# Fitting a helical minibinder to a Flavobacterium cytochrome c

A phenylalanine in one of the target's loops gives this site its character, offering an aromatic ring among mostly polar neighbours. Nearby, a helix presents two consecutive methionines. The target is a Flavobacterium cytochrome c (annotated as "mono- and diheme variants"), possibly a single domain of that protein.

Target sequence: MKKLFYLVTILSATGFFLSSFRSVNASAYEEKNSYQDPKNGKIQYERHCMMCHKENGEGVAKSFPPLAKSDFLNADSDRAIRIVIHGLYEPIVVNGKKYENFMVPHKDMSDKDIADVLTYVYDSWGNNKTKITPEMVKKQRVKK

Starting binder: NELLEEAEKMLDEFIETFSRMFRNILRAIKREAKLNGPNSPEVKEMKRQAEELYERYMKAAQEFWEVYFELKREVEAEQ

In silico complex, binder last:
Amino acid sequence: MKKLFYLVTILSATGFFLSSFRSVNASAYEEKNSYQDPKNGKIQYERHCMMCHKENGEGVAKSFPPLAKSDFLNADSDRAIRIVIHGLYEPIVVNGKKYENFMVPHKDMSDKDIADVLTYVYDSWGNNKTKITPEMVKKQRVKK
Amino acid sequence: NELLEEAEKMLDEFIETFSRMFRNILRAIKREAKLNGPNSPEVKEMKRQAEELYERYMKAAQEFWEVYFELKREVEAEQ
């Protein structure tokens, strides 16, 4: 049962979902990469972030820091961009609590998708509403 | 929905177990870096192996997450 369910989901969701997503994105991308897309931001959060940071950005105690009302997130948006691209390998302190887990790099996410997801996060859960553009992401992607 | 709650609980337990194991691996890498330097061949190889293990583990977790999330959306759409 698990193997059949797994195979069916991979084949159906990947093919159909990518097709639909590409068609919509092609329309949205005609000229401007500085444009934030709130709907795409939520979709990217659900796909890449919510497993660990949870539906309301609350994280998991000791394991995954909160994104909601996060002093760490709100202090430095360039750092947040670098962490999404390159991962996080060192412990951090968020709202006075230590979190030691590794965050996986998302090197394969496009600059647009990273910009949209981070803008969604900053616009959510009482954060500081920073706007992240694809150009800001591109700038951080070349940094070490 | 009991099925969704059980699936989410299983995934959370799987991730937590891996997180504990991976923290130990990172501590071992840190100890080796103190002994031989962070740029030694030993530390570089340990880091490469750790990243490969993490990518394989997280890929599996992500695939289960996508199944779980699609089911969650279907249940919510039926309401």

The structures and binding outcomes here all come from computation, and none has been measured.

The binder has 79 residues and uses two helices. Helix 1 meets the target's Met51, Phe64 and the loop carrying Phe102. Helix 2 also touches that loop, then runs along the target helix from Glu46 to Met51. Every mutation is in the binder, and each mutant is built from and compared with the incumbent, meaning the best design so far.

## Mutant 1: I15S

Ile15, in helix 1, rests against the target's Met51 and Phe64. With serine here, the binder is predicted to bind more weakly, and the starting design stays. The model cannot place the mutant reliably. A small hydroxyl-bearing side chain probably leaves those two hydrophobic residues poorly covered.

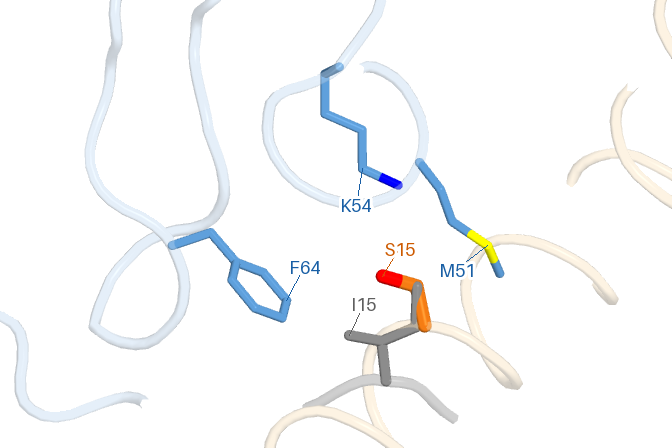
Close-up of I15S, with the old side chain in gray, the new one in orange, and target Met51, Lys54 and Phe64 in blue. Dashes in these pictures mark polar contacts in a single prediction; some don't hold up in repeat predictions, and the text doesn't count them.

## Mutant 2: I15S+K47R

The same serine substitution is paired with a change at the binder's Lys47, a helix 2 residue with no consistent target contact. Predicted binding is reduced, again without a trustworthy binding mode. Arginine evidently does not make up for losing Ile15, though its own effect is unclear.

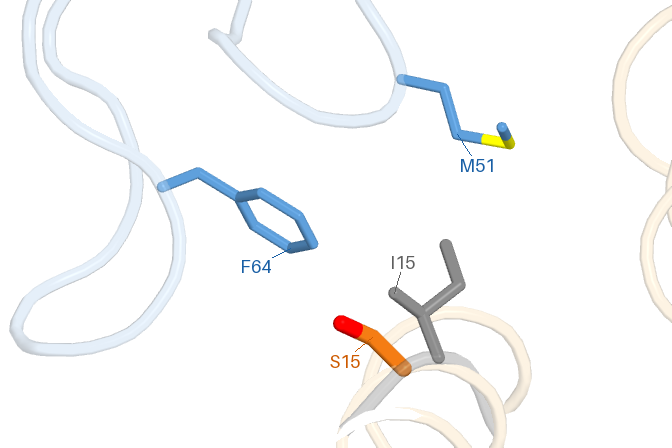
I15S overlaid on the earlier pose, beside target Met51 and Phe64.

## Mutant 3: W65L

Trp65, in helix 2, lies across the target's Met50 and Met51 and hydrogen-bonds to the backbone of target Glu46. The leucine version is predicted to bind more weakly, and its placement is uncertain. Leucine is hydrophobic too, but it has neither the indole's broad face nor its NH donor, and either loss could matter.

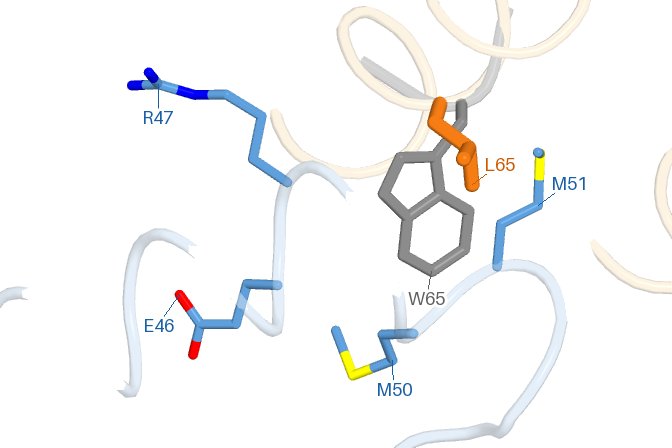
W65L overlaid on the earlier pose, near target Glu46, Arg47, Met50 and Met51.

## Mutant 4: L26F+W65K

Leu26, in helix 1, touches target Phe102, while Trp65 covers the methionine pair. Changing both reduces predicted binding and leaves no dependable model of the complex. Lysine is probably a poor substitute for an indole over methionines, but the two mutations cannot be separated here.

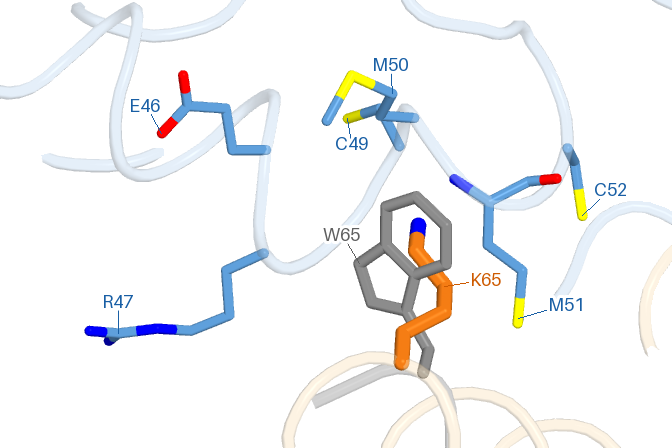
W65K overlaid on the earlier pose, facing target Glu46, Met50, Met51 and their neighbours.

## Mutant 5: L11A+L71F

Leu11, in helix 1, is another partner of target Met51, whereas Leu71, in helix 2, has no lasting contact with the target. This mutant is predicted to bind more weakly and finds no convincing orientation. Alanine may be too short to reach the methionine, although Phe71 could also be responsible.

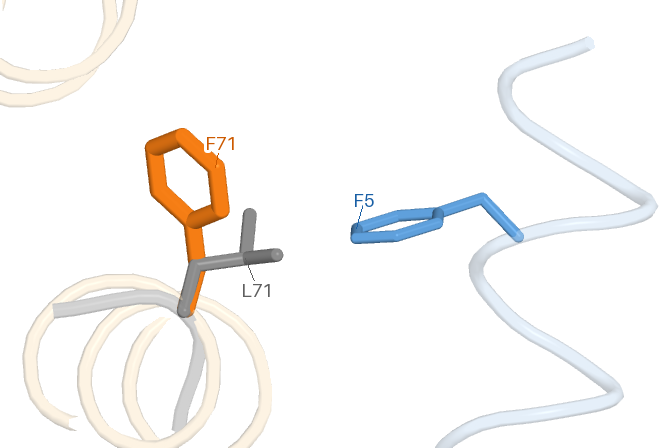
L71F overlaid on the earlier pose, with target Phe5.

## Mutant 6: S19L+F69N

Ser19, in helix 1, hydrogen-bonds to target Asn101, and Phe69, in helix 2, leans on target Glu46 and Met50. Predicted binding is reduced, and the model is unsure where the binder sits. Leucine cannot make serine's hydrogen bond, and asparagine offers little nonpolar surface, so either mutation might account for it.

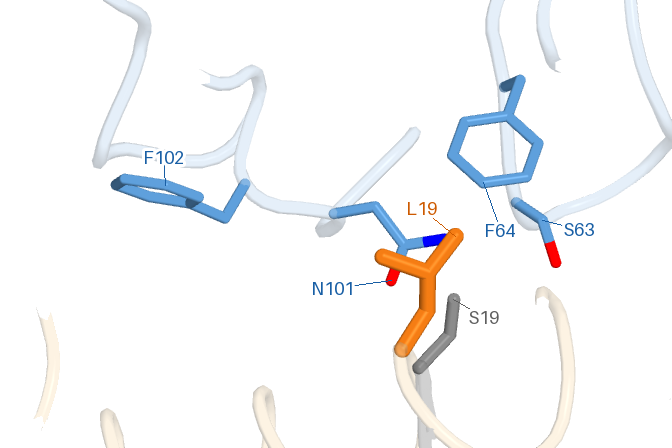
S19L overlaid on the earlier pose, among target Ser63, Phe64, Asn101 and Phe102.

## Mutant 7: E51R+F69I

Both positions are in helix 2. The binder's Glu51 only grazes target Tyr89, and Phe69 sits against target Glu46 and Met50. The mutant is predicted to bind much more tightly, so it becomes the incumbent and both mutations carry forward.

Arg51 now lies against Tyr89, while Ile69 makes only glancing contact with Glu46 and Met50. Arginine's long chain and flat, cationic tip generally suit an aromatic ring, and the smaller isoleucine may let the helix settle more comfortably. This comparison alone cannot divide the credit.

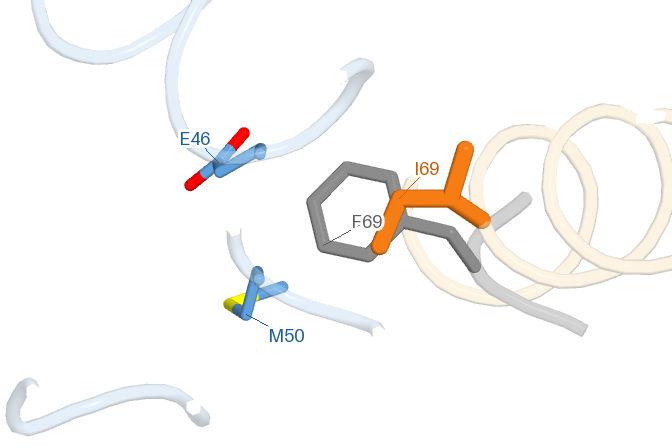
F69I next to target Glu46 and Met50.

## Mutant 8: L26F

In the new incumbent, Leu26 contacts target Glu100 and Phe102. Phenylalanine reduces predicted binding and is not kept. The ring reaches target Pro91 and Asn101 as well, but the binder's Phe22 loses its contact with Phe102. The extra bulk may be disturbing the fit against this loop.

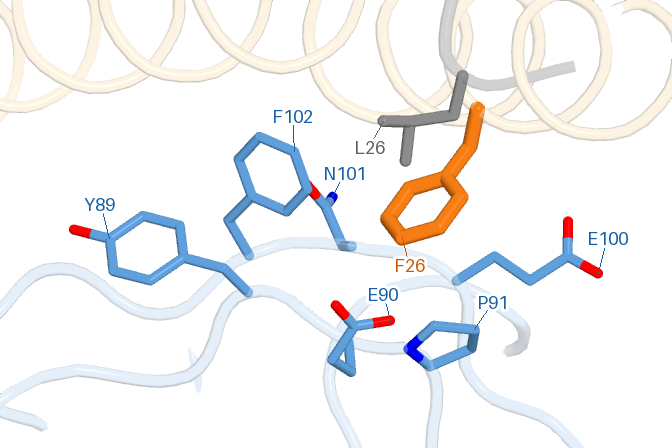
L26F beside target Tyr89, Pro91, Glu100, Asn101 and Phe102.

## Mutant 9: F14H

Phe14, in helix 1, makes no persistent contact with the target. With histidine, predicted binding is improved, and His14 joins Arg51 and Ile69 in the incumbent. The histidine has no steady target partner either, so the contacts do not explain the gain. An indirect effect on the binder's own helices is possible.

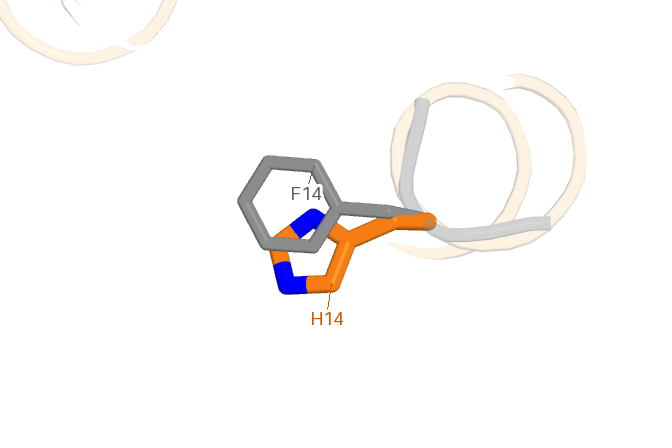
F14H, with no target residue near enough to be drawn.

## Mutant 10: F22K

Phe22, in helix 1, sits against target Phe102. The lysine mutant is predicted to bind far more weakly. Lys22 still touches the ring, and the binder's Glu66 even gains a salt bridge to target Arg47. A flexible, charged chain probably cannot replace the close fit of two aromatic rings.

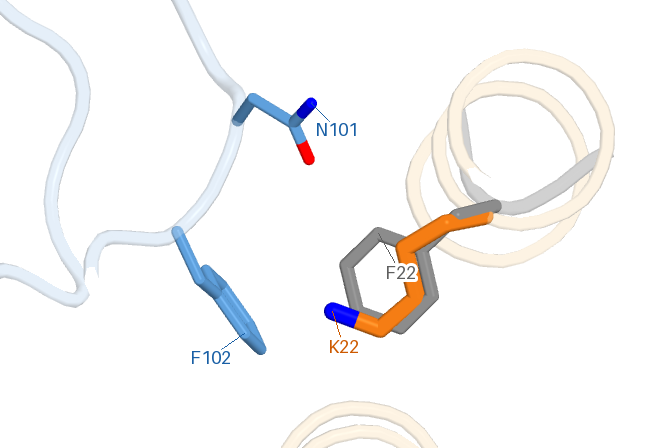
F22K facing target Asn101 and Phe102.

## Mutant 11: L26F+Y54H

Leu26 contacts target Glu100 and Phe102. Tyr54, in helix 2, touches target Asn101, Phe102 and Val104 and hydrogen-bonds to the Phe102 backbone. Predicted binding is sharply reduced.

The binder shifts, with Phe26 spreading over target residues 89–91 and 100–102. His54 touches target Phe102, Met103 and Val104 but lacks the hydrogen bond, perhaps because it is shorter than tyrosine. New contacts appear elsewhere, while Leu11 leaves target Met51. Since L26F is already unfavorable, the share due to Y54H is uncertain.

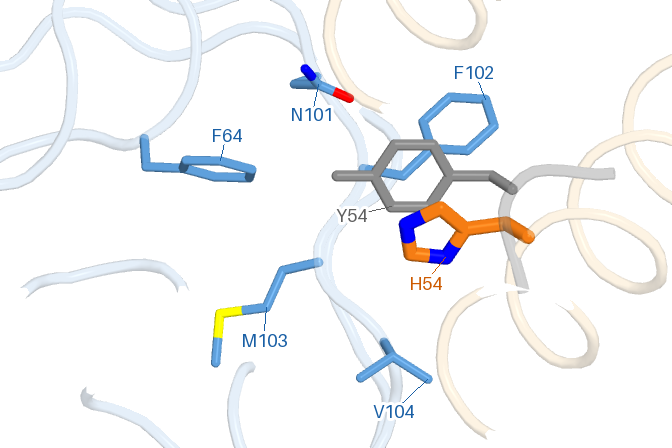
Y54H near target Phe64, Asn101, Phe102, Met103 and Val104.

## Mutant 12: F22L

This time Phe22, the partner of target Phe102, becomes leucine. The mutant is predicted to bind more weakly, though the drop is smaller than with lysine. Leu22 touches target Asn101 and Phe102, but Leu26 loses target Glu100, and Tyr54 trades target Asn101 for Met103. The two substitutions suggest that hydrophobicity helps here and an aromatic ring helps more.

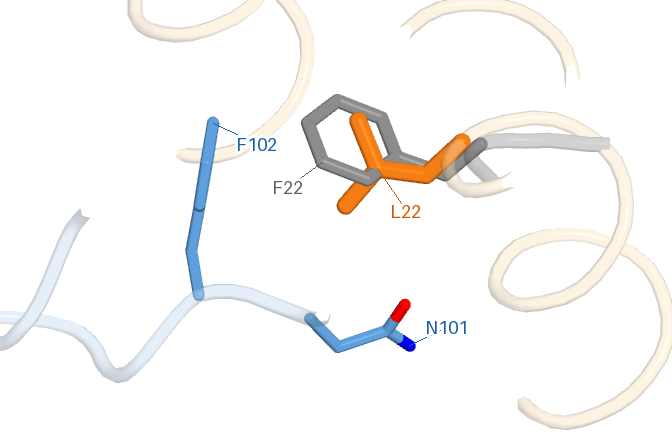
F22L by target Asn101 and Phe102, with the old binder overlaid on the new pose.

## Mutant 13: L26F+K47R

Leu26 rests on target Glu100 and Phe102, and the binder's Lys47 has no regular partner on the target. Together these mutations greatly reduce predicted binding. Arg47 finds no partner either, while Phe26 touches target Pro91 and Phe102. Phe22 loses Phe102 and Tyr54 loses target Asn101, which again suggests a disturbed fit at the loop.

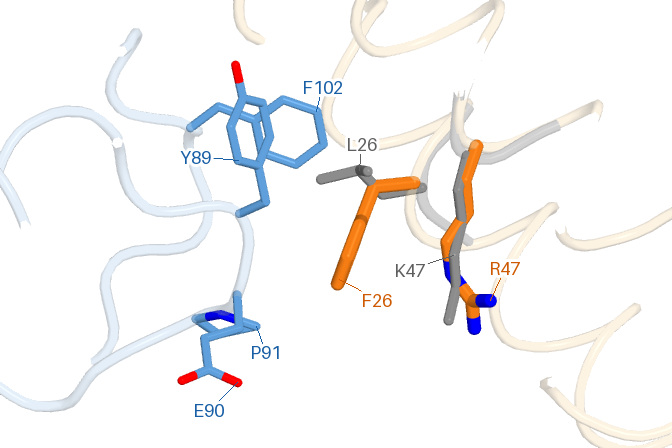
L26F+K47R near target Tyr89, Glu90, Pro91 and Phe102, with the old binder overlaid on the new pose.

## Mutant 14: K47R+R51D

The binder's Lys47 makes no steady target contact, and its Arg51 lies on target Tyr89. This pair is predicted to bind much more weakly. Neither new side chain engages the target, and the binder moves, losing the hydrogen bond from Arg23 to target Ser63 and the contact between Leu26 and target Glu100. Aspartate is probably too short, and of the less suitable charge, for the tyrosine ring, though K47R may contribute.

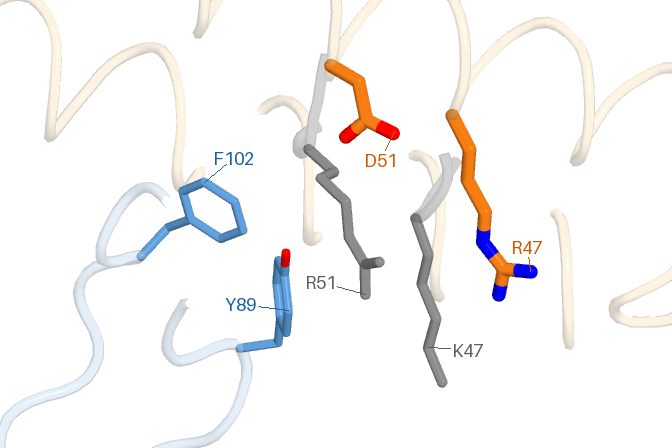
K47R+R51D with target Tyr89 and Phe102.

## Mutant 15: L26F+R51D

These mutations replace Leu26, on target Glu100 and Phe102, and Arg51, on target Tyr89. Predicted binding is heavily reduced, and no reliable arrangement of the complex emerges. That fits a useful role for Arg51, but the accompanying L26F prevents a clean test.

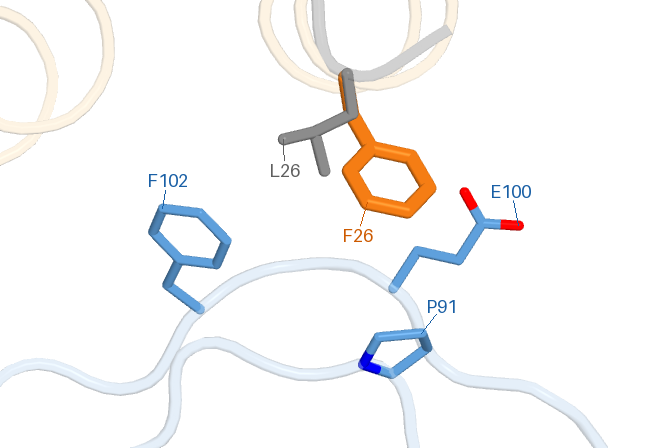
L26F overlaid on the earlier pose, beside target Pro91, Glu100 and Phe102.

## Mutant 16: L26K+R73K

Leu26 contacts target Glu100 and Phe102. Arg73, in helix 2, forms a salt bridge with target Glu46 and a hydrogen bond to the backbone of target Ile43, although it sits near the like-charged target Arg47. The double lysine mutant is predicted to bind more weakly.

Lys26 hydrogen-bonds to the Glu100 backbone but gives up the packing on Phe102. Lys73 keeps the salt bridge and loses the hydrogen bond, which arginine's extra donors may make easier. Either loss could explain the result.

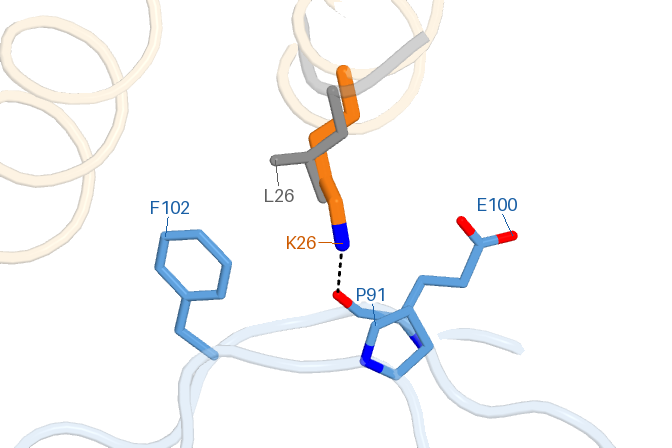
L26K near target Pro91, Glu100 and Phe102.

## Mutant 17: I69F

Ile69 packs against target Glu46 in the incumbent, and this mutation restores the original phenylalanine. Predicted binding is reduced. Phe69 touches target Glu46 and Arg47, and the binder's Glu66 gains a salt bridge to that arginine, so a simple loss of contacts is not the explanation. The reversal does show that the predictions favor isoleucine in this background, perhaps for its compact shape.

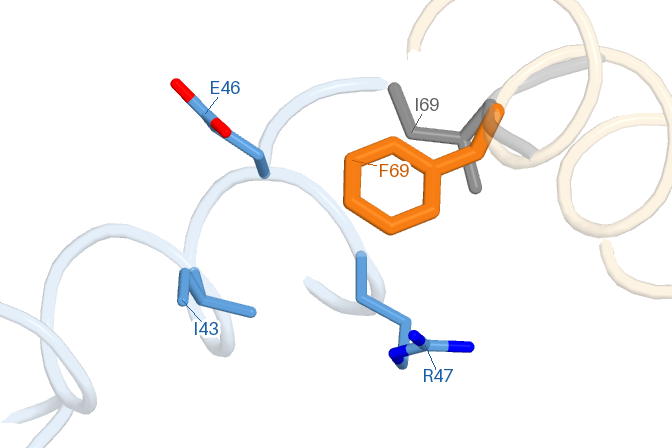
I69F by target Ile43, Glu46 and Arg47, with the old binder overlaid on the new pose.

## Mutant 18: L26F

Leu26, still against target Glu100 and Phe102, is changed alone again, now with His14 present. The mutant is predicted to bind far more weakly. Phe26 touches target Glu90, Pro91 and residues 100–102, Arg27 gains a salt bridge to target Glu100, and Arg51 hydrogen-bonds to target Tyr89. These added contacts do not explain the drop, but a ring too bulky for this spot would fit both single mutants.

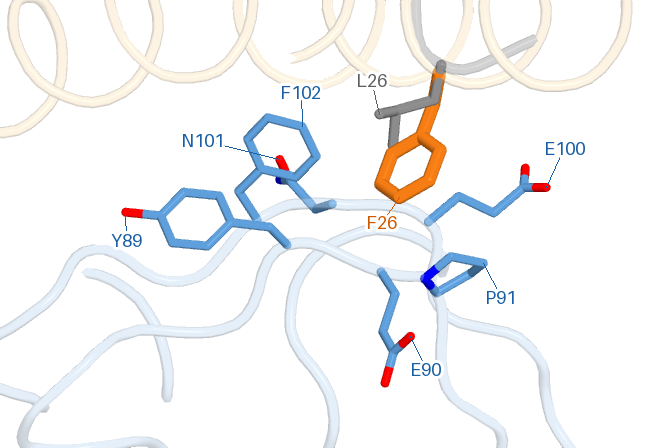
L26F among target residues 89–91 and 100–102, with the old binder overlaid on the new pose.

## Mutant 19: L26F+K30Q

Leu26 touches target Glu100 and Phe102, and one helical turn away, Lys30 sits close to the like-charged target Lys98. Predicted binding is again greatly reduced. Gln30 removes that charge pairing and makes no steady contact. Phe26 meets target Glu90, Pro91 and Phe102, while Tyr54 swaps target Asn101 for Met103. Any electrostatic relief, along with new polar contacts from Ser19 and Arg27, seems insufficient to offset Phe26.

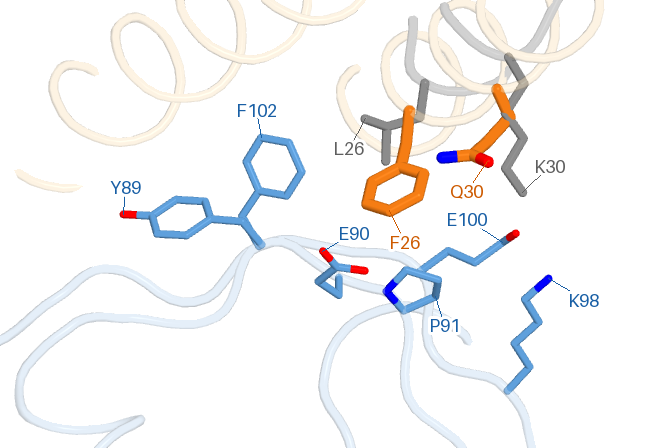
L26F+K30Q near target Tyr89, Pro91, Lys98, Glu100 and Phe102.

## The resulting design

The best design overall is mutant 9, carrying F14H+E51R+F69I. It is predicted to bind much more tightly than the starting binder, and its interface is modelled with confidence.

Final binder: NELLEEAEKMLDEHIETFSRMFRNILRAIKREAKLNGPNSPEVKEMKRQARELYERYMKAAQEFWEVYIELKREVEAEQ

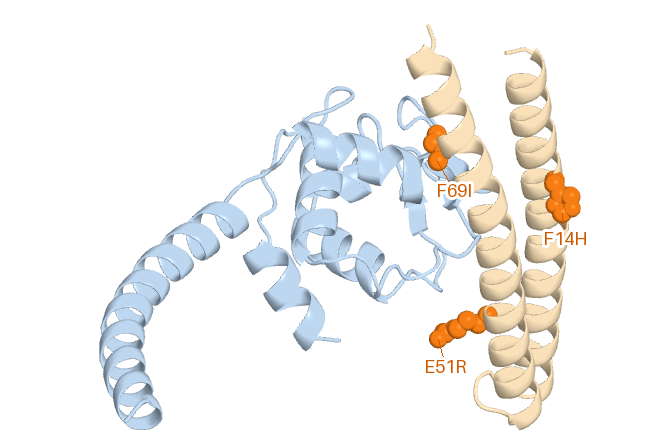
The final complex, with the target in pale blue, the binder in pale orange and the side chains that differ from the start as orange spheres.

## What this target wants from a binder

The predictions favor covering two hydrophobic patches. At the target's Phe102 loop, they prefer an aromatic Phe22 and a medium-sized, aliphatic Leu26, with Tyr54 supplying packing and a backbone hydrogen bond. Around target Met50, Met51 and Phe64, they prefer the branched Ile15 and the broad, hydrogen-bonding Trp65, accompanied by Leu11.

At the edges, the favored design has Arg51 on target Tyr89, Ser19 bonded to target Asn101, a compact Ile69 on target Glu46, and Arg73 pairing with that same glutamate. Support for Leu11, Ser19, Arg51, Tyr54 and Arg73 is less direct, because they change only in double mutants. His14 is favored for reasons the contacts leave open.

The predictions argue against smaller side chains at positions 15 and 65, lysine or leucine at 22, phenylalanine at 26 or 69, and probably aspartate at 51. Above all, avoid choosing a side chain simply because it touches more of the target: Phe26 repeatedly widens its reach while predicted binding falls.